# A nanobody against a PE domain-containing protein from Nocardia

The target, a Nocardia PE domain-containing protein: MPDNRHEPILPIPADLYRQTGRLYDRIIEFRDELNRIRSGHFDLADSPQSLAVDDLGEPIRPIDANSAALDALDKAEDQLGQVERAVDEARRFSGRLKLTDQADQQREGRLARQRRTERTR

Our starting nanobody: EVQLVESGGGLVQPGGSLRLSCAASGFDFRAYAMAWFRQAPGKEREGVSGIRTHNGKTYYADSVKGRFTISSDNAKNTVYLQMNSLRPEDTAVYYCARVYSLFGLSTGYSTSSYWGKGTLVTVSS

The predicted pose of the binder on its target:
Amino acid sequence: MPDNRHEPILPIPADLYRQTGRLYDRIIEFRDELNRIRSGHFDLADSPQSLAVDDLGEPIRPIDANSAALDALDKAEDQLGQVERAVDEARRFSGRLKLTDQADQQREGRLARQRRTERTR
Amino acid sequence: EVQLVESGGGLVQPGGSLRLSCAASGFDFRAYAMAWFRQAPGKEREGVSGIRTHNGKTYYADSVKGRFTISSDNAKNTVYLQMNSLRPEDTAVYYCARVYSLFGLSTGYSTSSYWGKGTLVTVSS
Repeated sequence: MPDNRHEPILPIPADLYRQTGRLYDRIIEFRDELNRIRSGHFDLADSPQSLAVDDLGEPIRPIDANSAALDALDKAEDQLGQVERAVDEARRFSGRLKLTDQADQQREGRLARQRRTERTR
Repeated sequence: EVQLVESGGGLVQPGGSLRLSCAASGFDFRAYAMAWFRQAPGKEREGVSGIRTHNGKTYYADSVKGRFTISSDNAKNTVYLQMNSLRPEDTAVYYCARVYSLFGLSTGYSTSSYWGKGTLVTVSS
């Protein structure tokens, strides 16, 4: 069988650009969720007598464990900011791409063959 | 809903001082950083200063270091920008913004989705 039937059908660059736009939106949703979690840890910090720590690891006071969690979440927030910037940078270039007319014609031809193959199955 | 209300702008002579205030509501003030941006006519908006409200970590643009001081009163959900030794090039509309972190203030990339309406600062003889 000729290998043409196994060659990948190229994605349309505009579709990838839209997909990274949705990814960007999810990153913003993650940053919002992270801040809700941080808000919860601030509520716990306001009631330190309500906290206890299990005995499964190194000893630590409950308030110190809560502060360490907040410090780690601060770092997570900065890292999410870096991810957001990187995705936006990628989108600046991705948004300029398109298939050539020839590649688009070849792509449509491969999709037509694929539909015919799926009908015989 | 998130609201950010700036105040304290005005006309001042070079070398003078102003204190800007930003009253915030509608979100957990502790969970965010707060920032001041400014935009002069014909120029791009630029980050001036920011503060991570829960631990007091700060950021200052090089152009304002030593002259401007950011602070917060977490009990009042309010951020202040004390501006000293003002220069004509500090003339701009100053905006309060809620940001997720101090990362990106100098680039404008991770700018807030929530902004105040701005307060005008004019430094002129």

Numbering runs sequentially along each chain, not by an antibody scheme. The site is helical and rich in charge. One stretch of the target presents Arg31, Asp32, Asn35, Arg38, Ser39 and Phe42, and another presents Asp74, Glu77, Asp78, Arg85 and Asp88. The nanobody meets them with its three binding loops, CDR1, CDR2 and CDR3.

Every structure and every shift in binding here comes from computation, not experiment. We compare each candidate with the baseline, the best design so far.

1. We begin by changing histidine 54 to tyrosine, phenylalanine 103 to tryptophan and serine 110 to arginine, and predicted binding is about the same. In CDR2, Tyr54 still rests against target Phe42 but gives up histidine's hydrogen bonds to Arg38 and Asp74. In CDR3, the larger Trp103 adds contact with target Asp78, while position 110 stays unengaged. Gains and losses may cancel, and we keep the starting design.

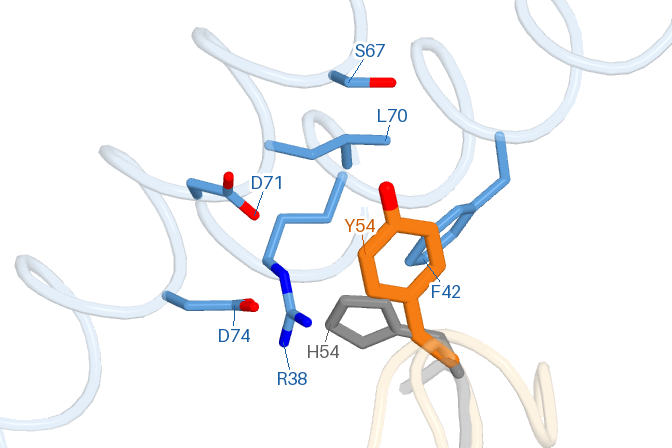
Histidine 54 to tyrosine near target Arg38, Phe42 and Asp74, with the old side chain gray, the new one orange and target residues blue. In every panel, a dashed line is a polar contact in that particular model; some don't hold up in repeat predictions, and the text doesn't count them.

2. With alanine 31 to methionine and serine 101 to histidine, predicted binding is far weaker. The backbone of Ala31, in CDR1, hydrogen-bonds to target Arg38, and Ser101, in CDR3, bonds to target Asp78. Larger side chains may crowd these spots, but the candidate cannot be placed reliably, so its contacts are unknown.

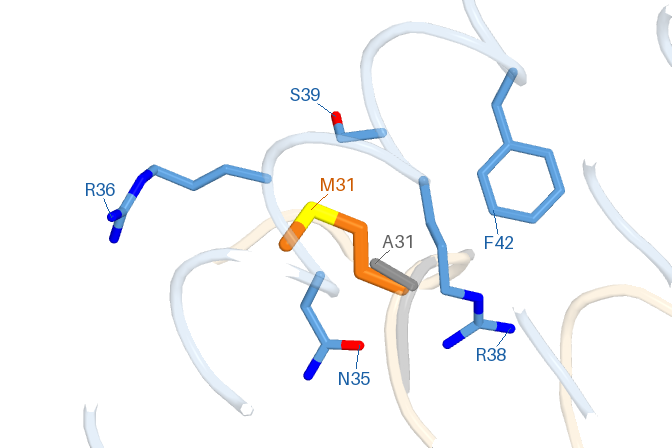
Alanine 31 to methionine, overlaid on the baseline's pose, near target Asn35, Arg38, Ser39 and Phe42.

3. Changing histidine 54 to leucine, serine 101 to glutamate and tyrosine 109 to tryptophan gives a candidate far inferior by the score. No trustworthy complex emerges, so we can only infer why. Leucine cannot make histidine's hydrogen bonds, glutamate would bring negative charge toward target Asp78, and tryptophan may not fit where Tyr109 lies against target Arg85 and Asp88.

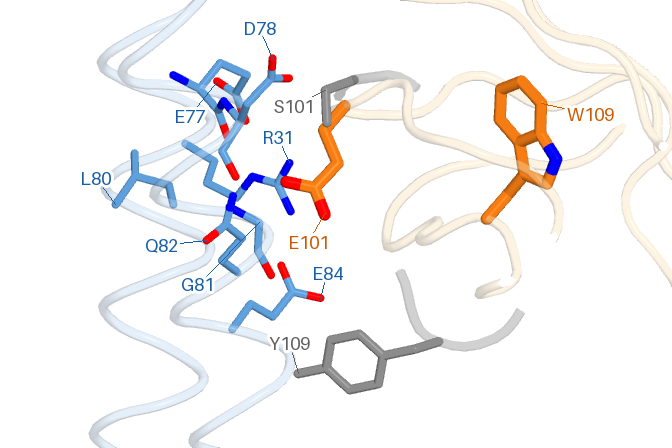
Tyrosine 109 to tryptophan and serine 101 to glutamate, overlaid on the baseline's pose, near target Glu77, Asp78 and Glu84.

4. Next come serine 101 to proline, threonine 107 to aspartate and tyrosine 109 to isoleucine, and the candidate is predicted to bind much more weakly. Its placement is also uncertain. Proline removes the hydroxyl that bonds to target Asp78 and may distort CDR3, while the other changes replace residues lying against target Arg85.

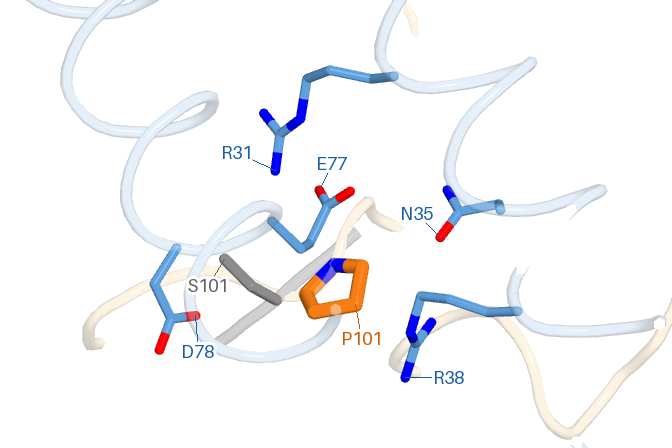
Serine 101 to proline, near target Arg31, Glu77 and Asp78.

5. With alanine 31 to valine, serine 110 to threonine and threonine 111 to arginine, predicted binding is stronger. Val31 keeps the backbone bond to target Arg38, and its branched side chain nestles among Asn35, Arg38, Ser39 and Phe42. In CDR3, where Thr111 has no lasting partner, Arg111 reaches target Tyr24 and forms a salt bridge with Asp88, despite nearby Arg91. Binder Tyr109 and Ser112 gain hydrogen bonds to target Asp88 and Glu84 respectively, while Thr110 stays unengaged. Both packing and charge pairing may help, and all three changes enter the baseline.

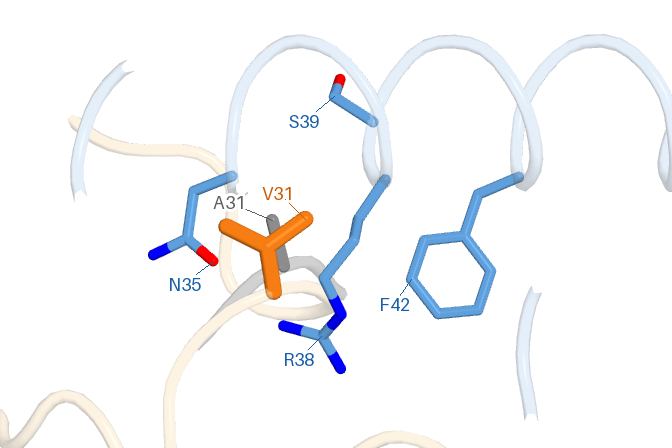
Alanine 31 to valine, near target Asn35, Arg38, Ser39 and Phe42.

6. We change arginine 52 to isoleucine, asparagine 55 to aspartate and tyrosine 100 to arginine, and predicted binding is weaker. In CDR2, Ile52 loses arginine's salt bridges to target Asp74 and Asp78, and Asp55 puts a like charge near target Asp74. In CDR3, Arg100 trades tyrosine's hydrogen bond with target Asp32 for a salt bridge, but sits beside the target's positive Arg31. The overall charge match is probably poorer.

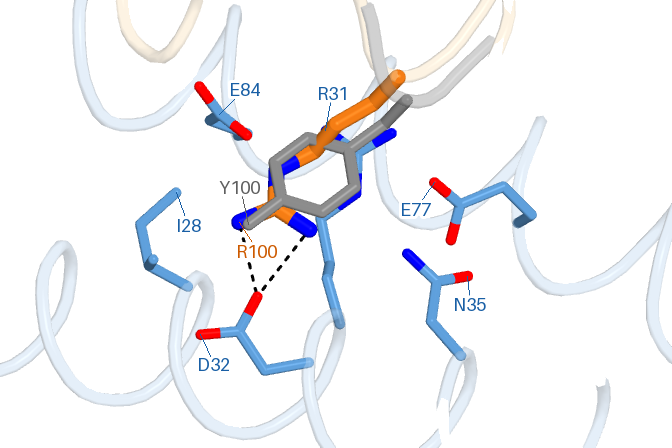
Tyrosine 100 to arginine, near target Arg31, Asp32 and Glu77.

7. The candidate with valine 31 to histidine, tyrosine 100 to asparagine and tyrosine 109 to leucine is far inferior by the score. There is no dependable structure to inspect. It may miss valine's compact fit, the ring of Tyr100 against target Arg31, or the hydrogen bonds from Tyr109 to target Tyr24, Glu84 and Asp88, which leucine's side chain cannot supply.

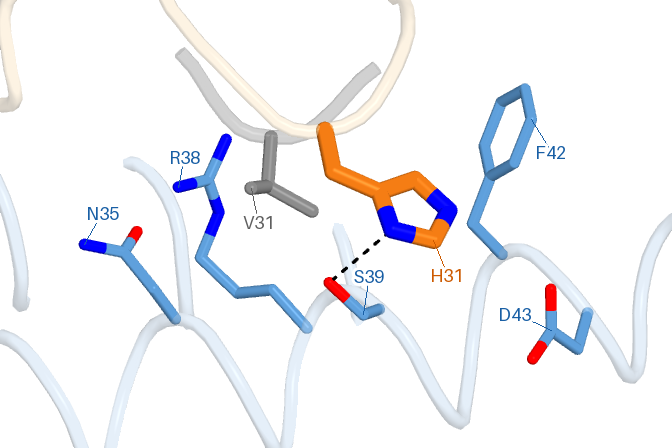
Valine 31 to histidine, near target Asn35, Arg38, Ser39 and Phe42.

8. After threonine 107 to valine, arginine 111 to tyrosine and serine 112 to phenylalanine, predicted binding is much weaker. Val107 only grazes target Arg85, Tyr111 loses the salt bridge to target Asp88, and Phe112 loses the hydrogen bond to target Glu84. Binder Tyr109 also loses its bond to Asp88. This acidic patch appears to prefer polar partners to added hydrophobic bulk.

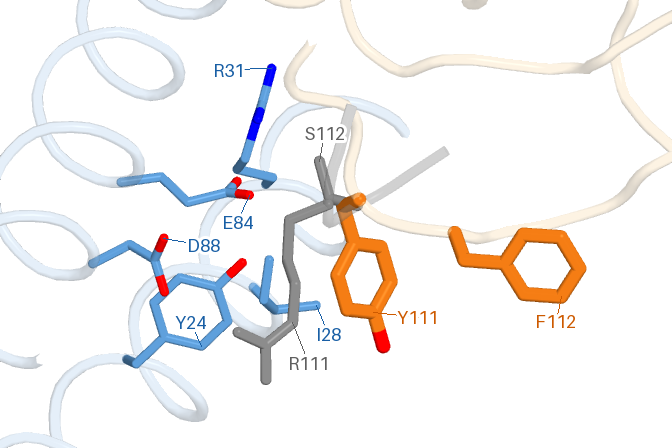
Arginine 111 to tyrosine and serine 112 to phenylalanine, near target Tyr24, Glu84 and Asp88.

9. Now we take serine 101 to aspartate, serine 112 to asparagine and serine 113 to valine, and the candidate is predicted to bind more tightly. Where Ser101 touches target Asp78, Asp101 forms salt bridges with target Arg31 and Arg85. The longer Asn112 keeps the bond to target Glu84, adds one to Tyr24 and meets Ile28, while Val113 has no lasting partner. These gains seem to outweigh Asp101's closeness to target Glu77 and the lost bridge from binder Arg52 to target Asp74. This becomes the baseline.

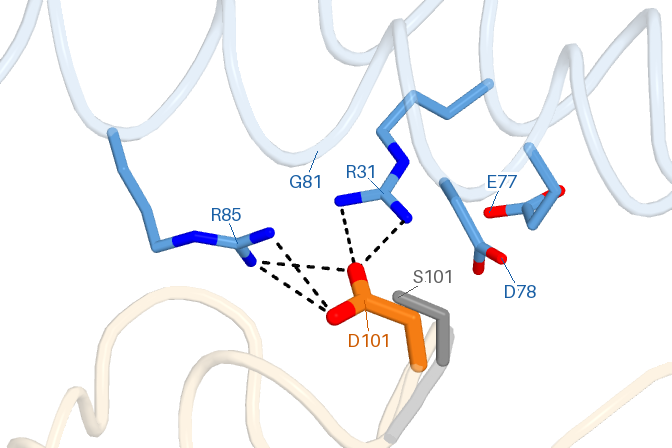
Serine 101 to aspartate, near target Arg31, Glu77, Asp78 and Arg85.

10. Valine 31 to alanine, tyrosine 100 to phenylalanine and asparagine 112 to phenylalanine together make predicted binding weaker. Ala31 bonds through its backbone but no longer packs against target Arg38, Ser39 or Phe42. Both new rings touch the target, yet Phe100 lacks the hydrogen bond to target Asp32, and Phe112 lacks those to target Tyr24 and Glu84. Any of these losses could matter.

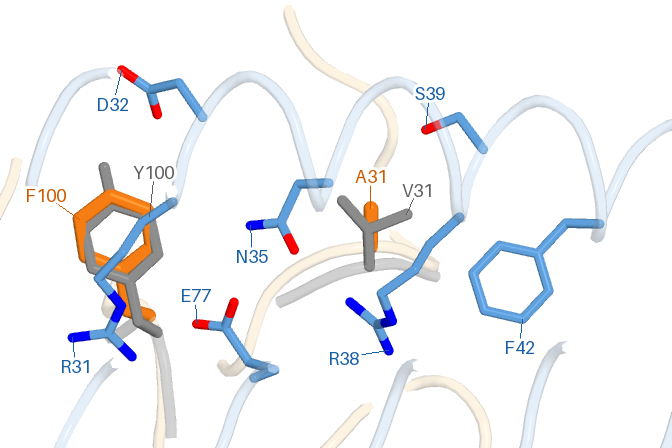
Tyrosine 100 to phenylalanine and valine 31 to alanine, near target Arg31, Asp32, Asn35 and Phe42.

11. With valine 31 to lysine, tyrosine 100 to glutamine and asparagine 112 to glycine, the candidate is inferior by the score. Lys31 gains a hydrogen bond to target Ser39 but packs less broadly than valine. Gln100 loses the bond to target Asp32, and Gly112 has no side chain to offer target Tyr24 or Glu84. Binder Asp28 and Arg30 also lose their links to target Ser39 and Asp43, and Arg52's restored bridge to target Asp74 apparently does not compensate.

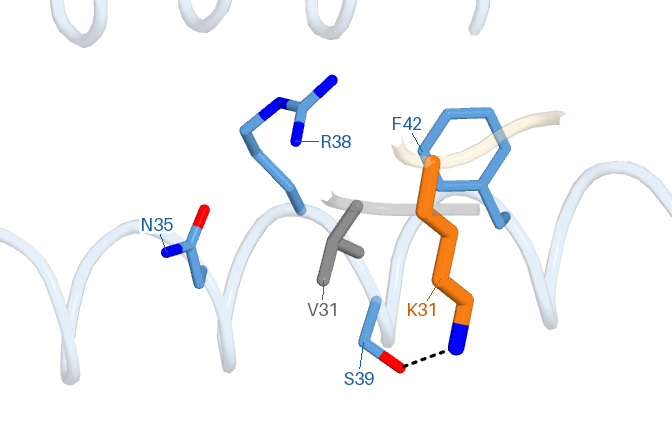
Valine 31 to lysine, near target Asn35, Arg38, Ser39 and Phe42.

12. Changing asparagine 55 to aspartate and valine 99 to glycine gives a candidate superior by the score. Their own contacts do not explain this: Asp55 turns a glancing touch with target Asp74 into a meeting of like charges, and position 99 has no lasting partner before or after. Glycine may let the loops settle differently, since binder Arg30 and Val31 gain hydrogen bonds to target Ser39 and Asn35, and Tyr100 reaches target Ile28, though some other packing goes. We carry both changes forward.

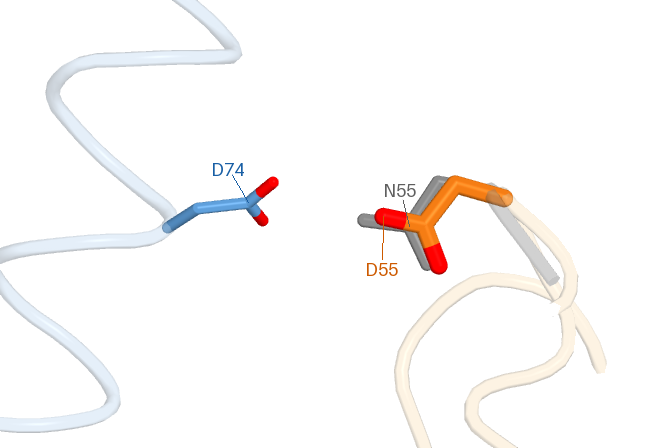
Asparagine 55 to aspartate, near target Asp74.

13. We try histidine 54 to tyrosine, tyrosine 100 to glutamate and glycine 104 to glutamate, and predicted binding is far weaker. Tyr54 keeps histidine's contacts, and Glu104, replacing a barely engaged glycine, bridges to target Arg31 and Arg85. However, it also nears target Glu84, while Glu100 puts an acid beside target Asp32 and Glu77 in place of a hydrogen-bonding ring. Repulsion is a plausible cause, as is losing glycine's flexibility.

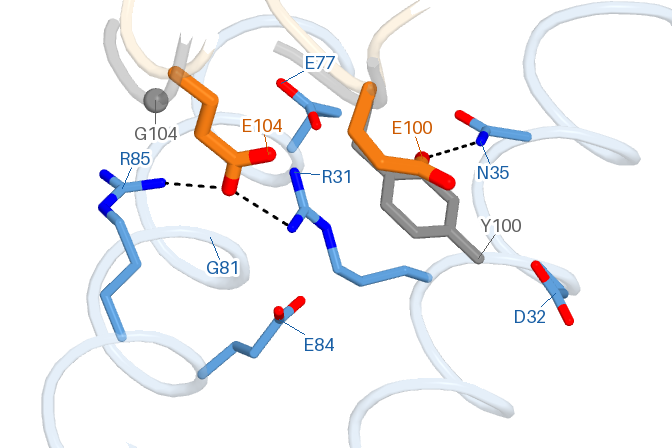
Tyrosine 100 to glutamate and glycine 104 to glutamate, near target Arg31, Asp32, Glu77, Glu84 and Arg85.

14. Given arginine 30 to serine, tyrosine 100 to threonine and tyrosine 109 to proline, the nanobody is predicted to bind much more weakly. Its position on the target is unresolved. Serine cannot reproduce Arg30's salt bridges to target Asp43 and Asp46, and replacing both tyrosines probably strips packing and hydrogen bonds from CDR3.

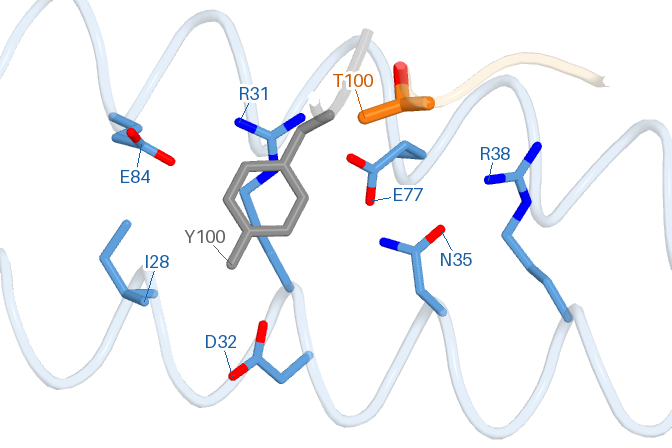
Tyrosine 100 to threonine, near target Ile28, Arg31 and Asp32.

15. Returning aspartate 55 to asparagine, aspartate 101 to serine and asparagine 112 to serine leaves predicted binding weaker. Ser101 bonds to target Asp78 but forfeits the bridges to Arg31 and Arg85. Binder positions 109, 111 and 112 all lose their hydrogen bonds to target Tyr24. Removing like-charge neighbours at binder positions 55 and 101 seems not to repay those losses.

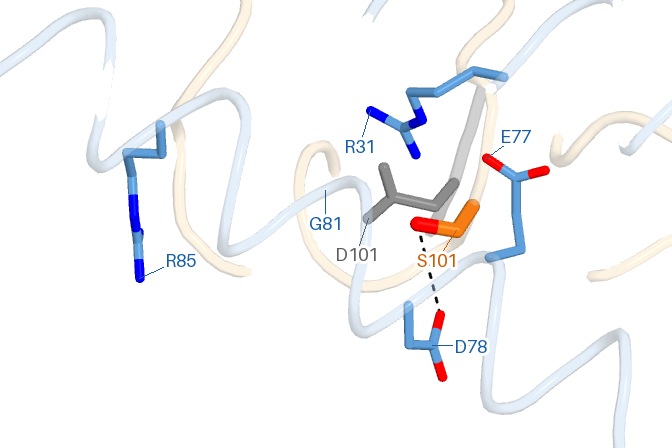
Aspartate 101 to serine, near target Arg31, Glu77, Asp78 and Arg85.

The best design overall is candidate 12, which includes the changes from candidates 5 and 9 and is predicted to bind far more tightly than the start.

Its sequence: EVQLVESGGGLVQPGGSLRLSCAASGFDFRVYAMAWFRQAPGKEREGVSGIRTHDGKTYYADSVKGRFTISSDNAKNTVYLQMNSLRPEDTAVYYCARGYDLFGLSTGYTRNVYWGKGTLVTVSS

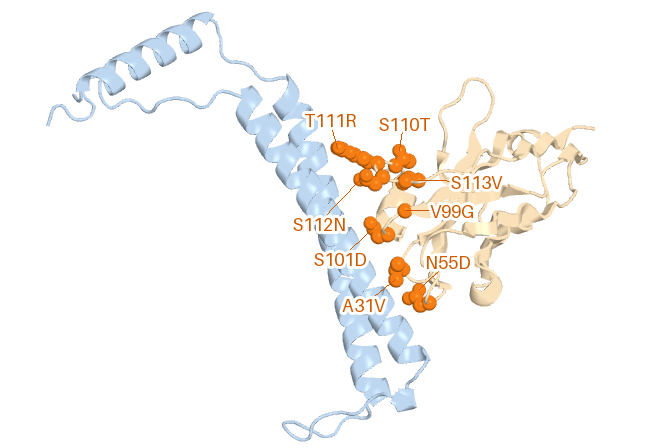
The final complex, with the target pale blue, the binder pale orange and side chains that differ from the start as orange spheres.

So what does this target want? The changes come in groups, so each preference is an inference. In CDR1, the predictions favor Arg30 facing target Asp43 and Asp46, and a compact, branched Val31 beside target Phe42. Binder Asp28 and His54 add hydrogen bonds to target Ser39 and Asp74.

In CDR3, they favor Tyr100, with a ring for target Arg31 and a hydroxyl for Asp32, and a short acid, Asp101, between target Arg31 and Arg85. They also favor hydrogen-bond donors and a positive charge, supplied by Tyr109, Arg111 and Asn112, around target Tyr24, Glu84 and Asp88.

The predictions argue against replacing binder Tyr100 or Tyr109, putting long or bulky side chains at 31, using histidine, glutamate or proline at 101, or removing the polar group at 112. Because the target's acids and bases lie side by side, any new charge should be weighed against all its neighbours: a new salt bridge alone does not ensure stronger predicted binding.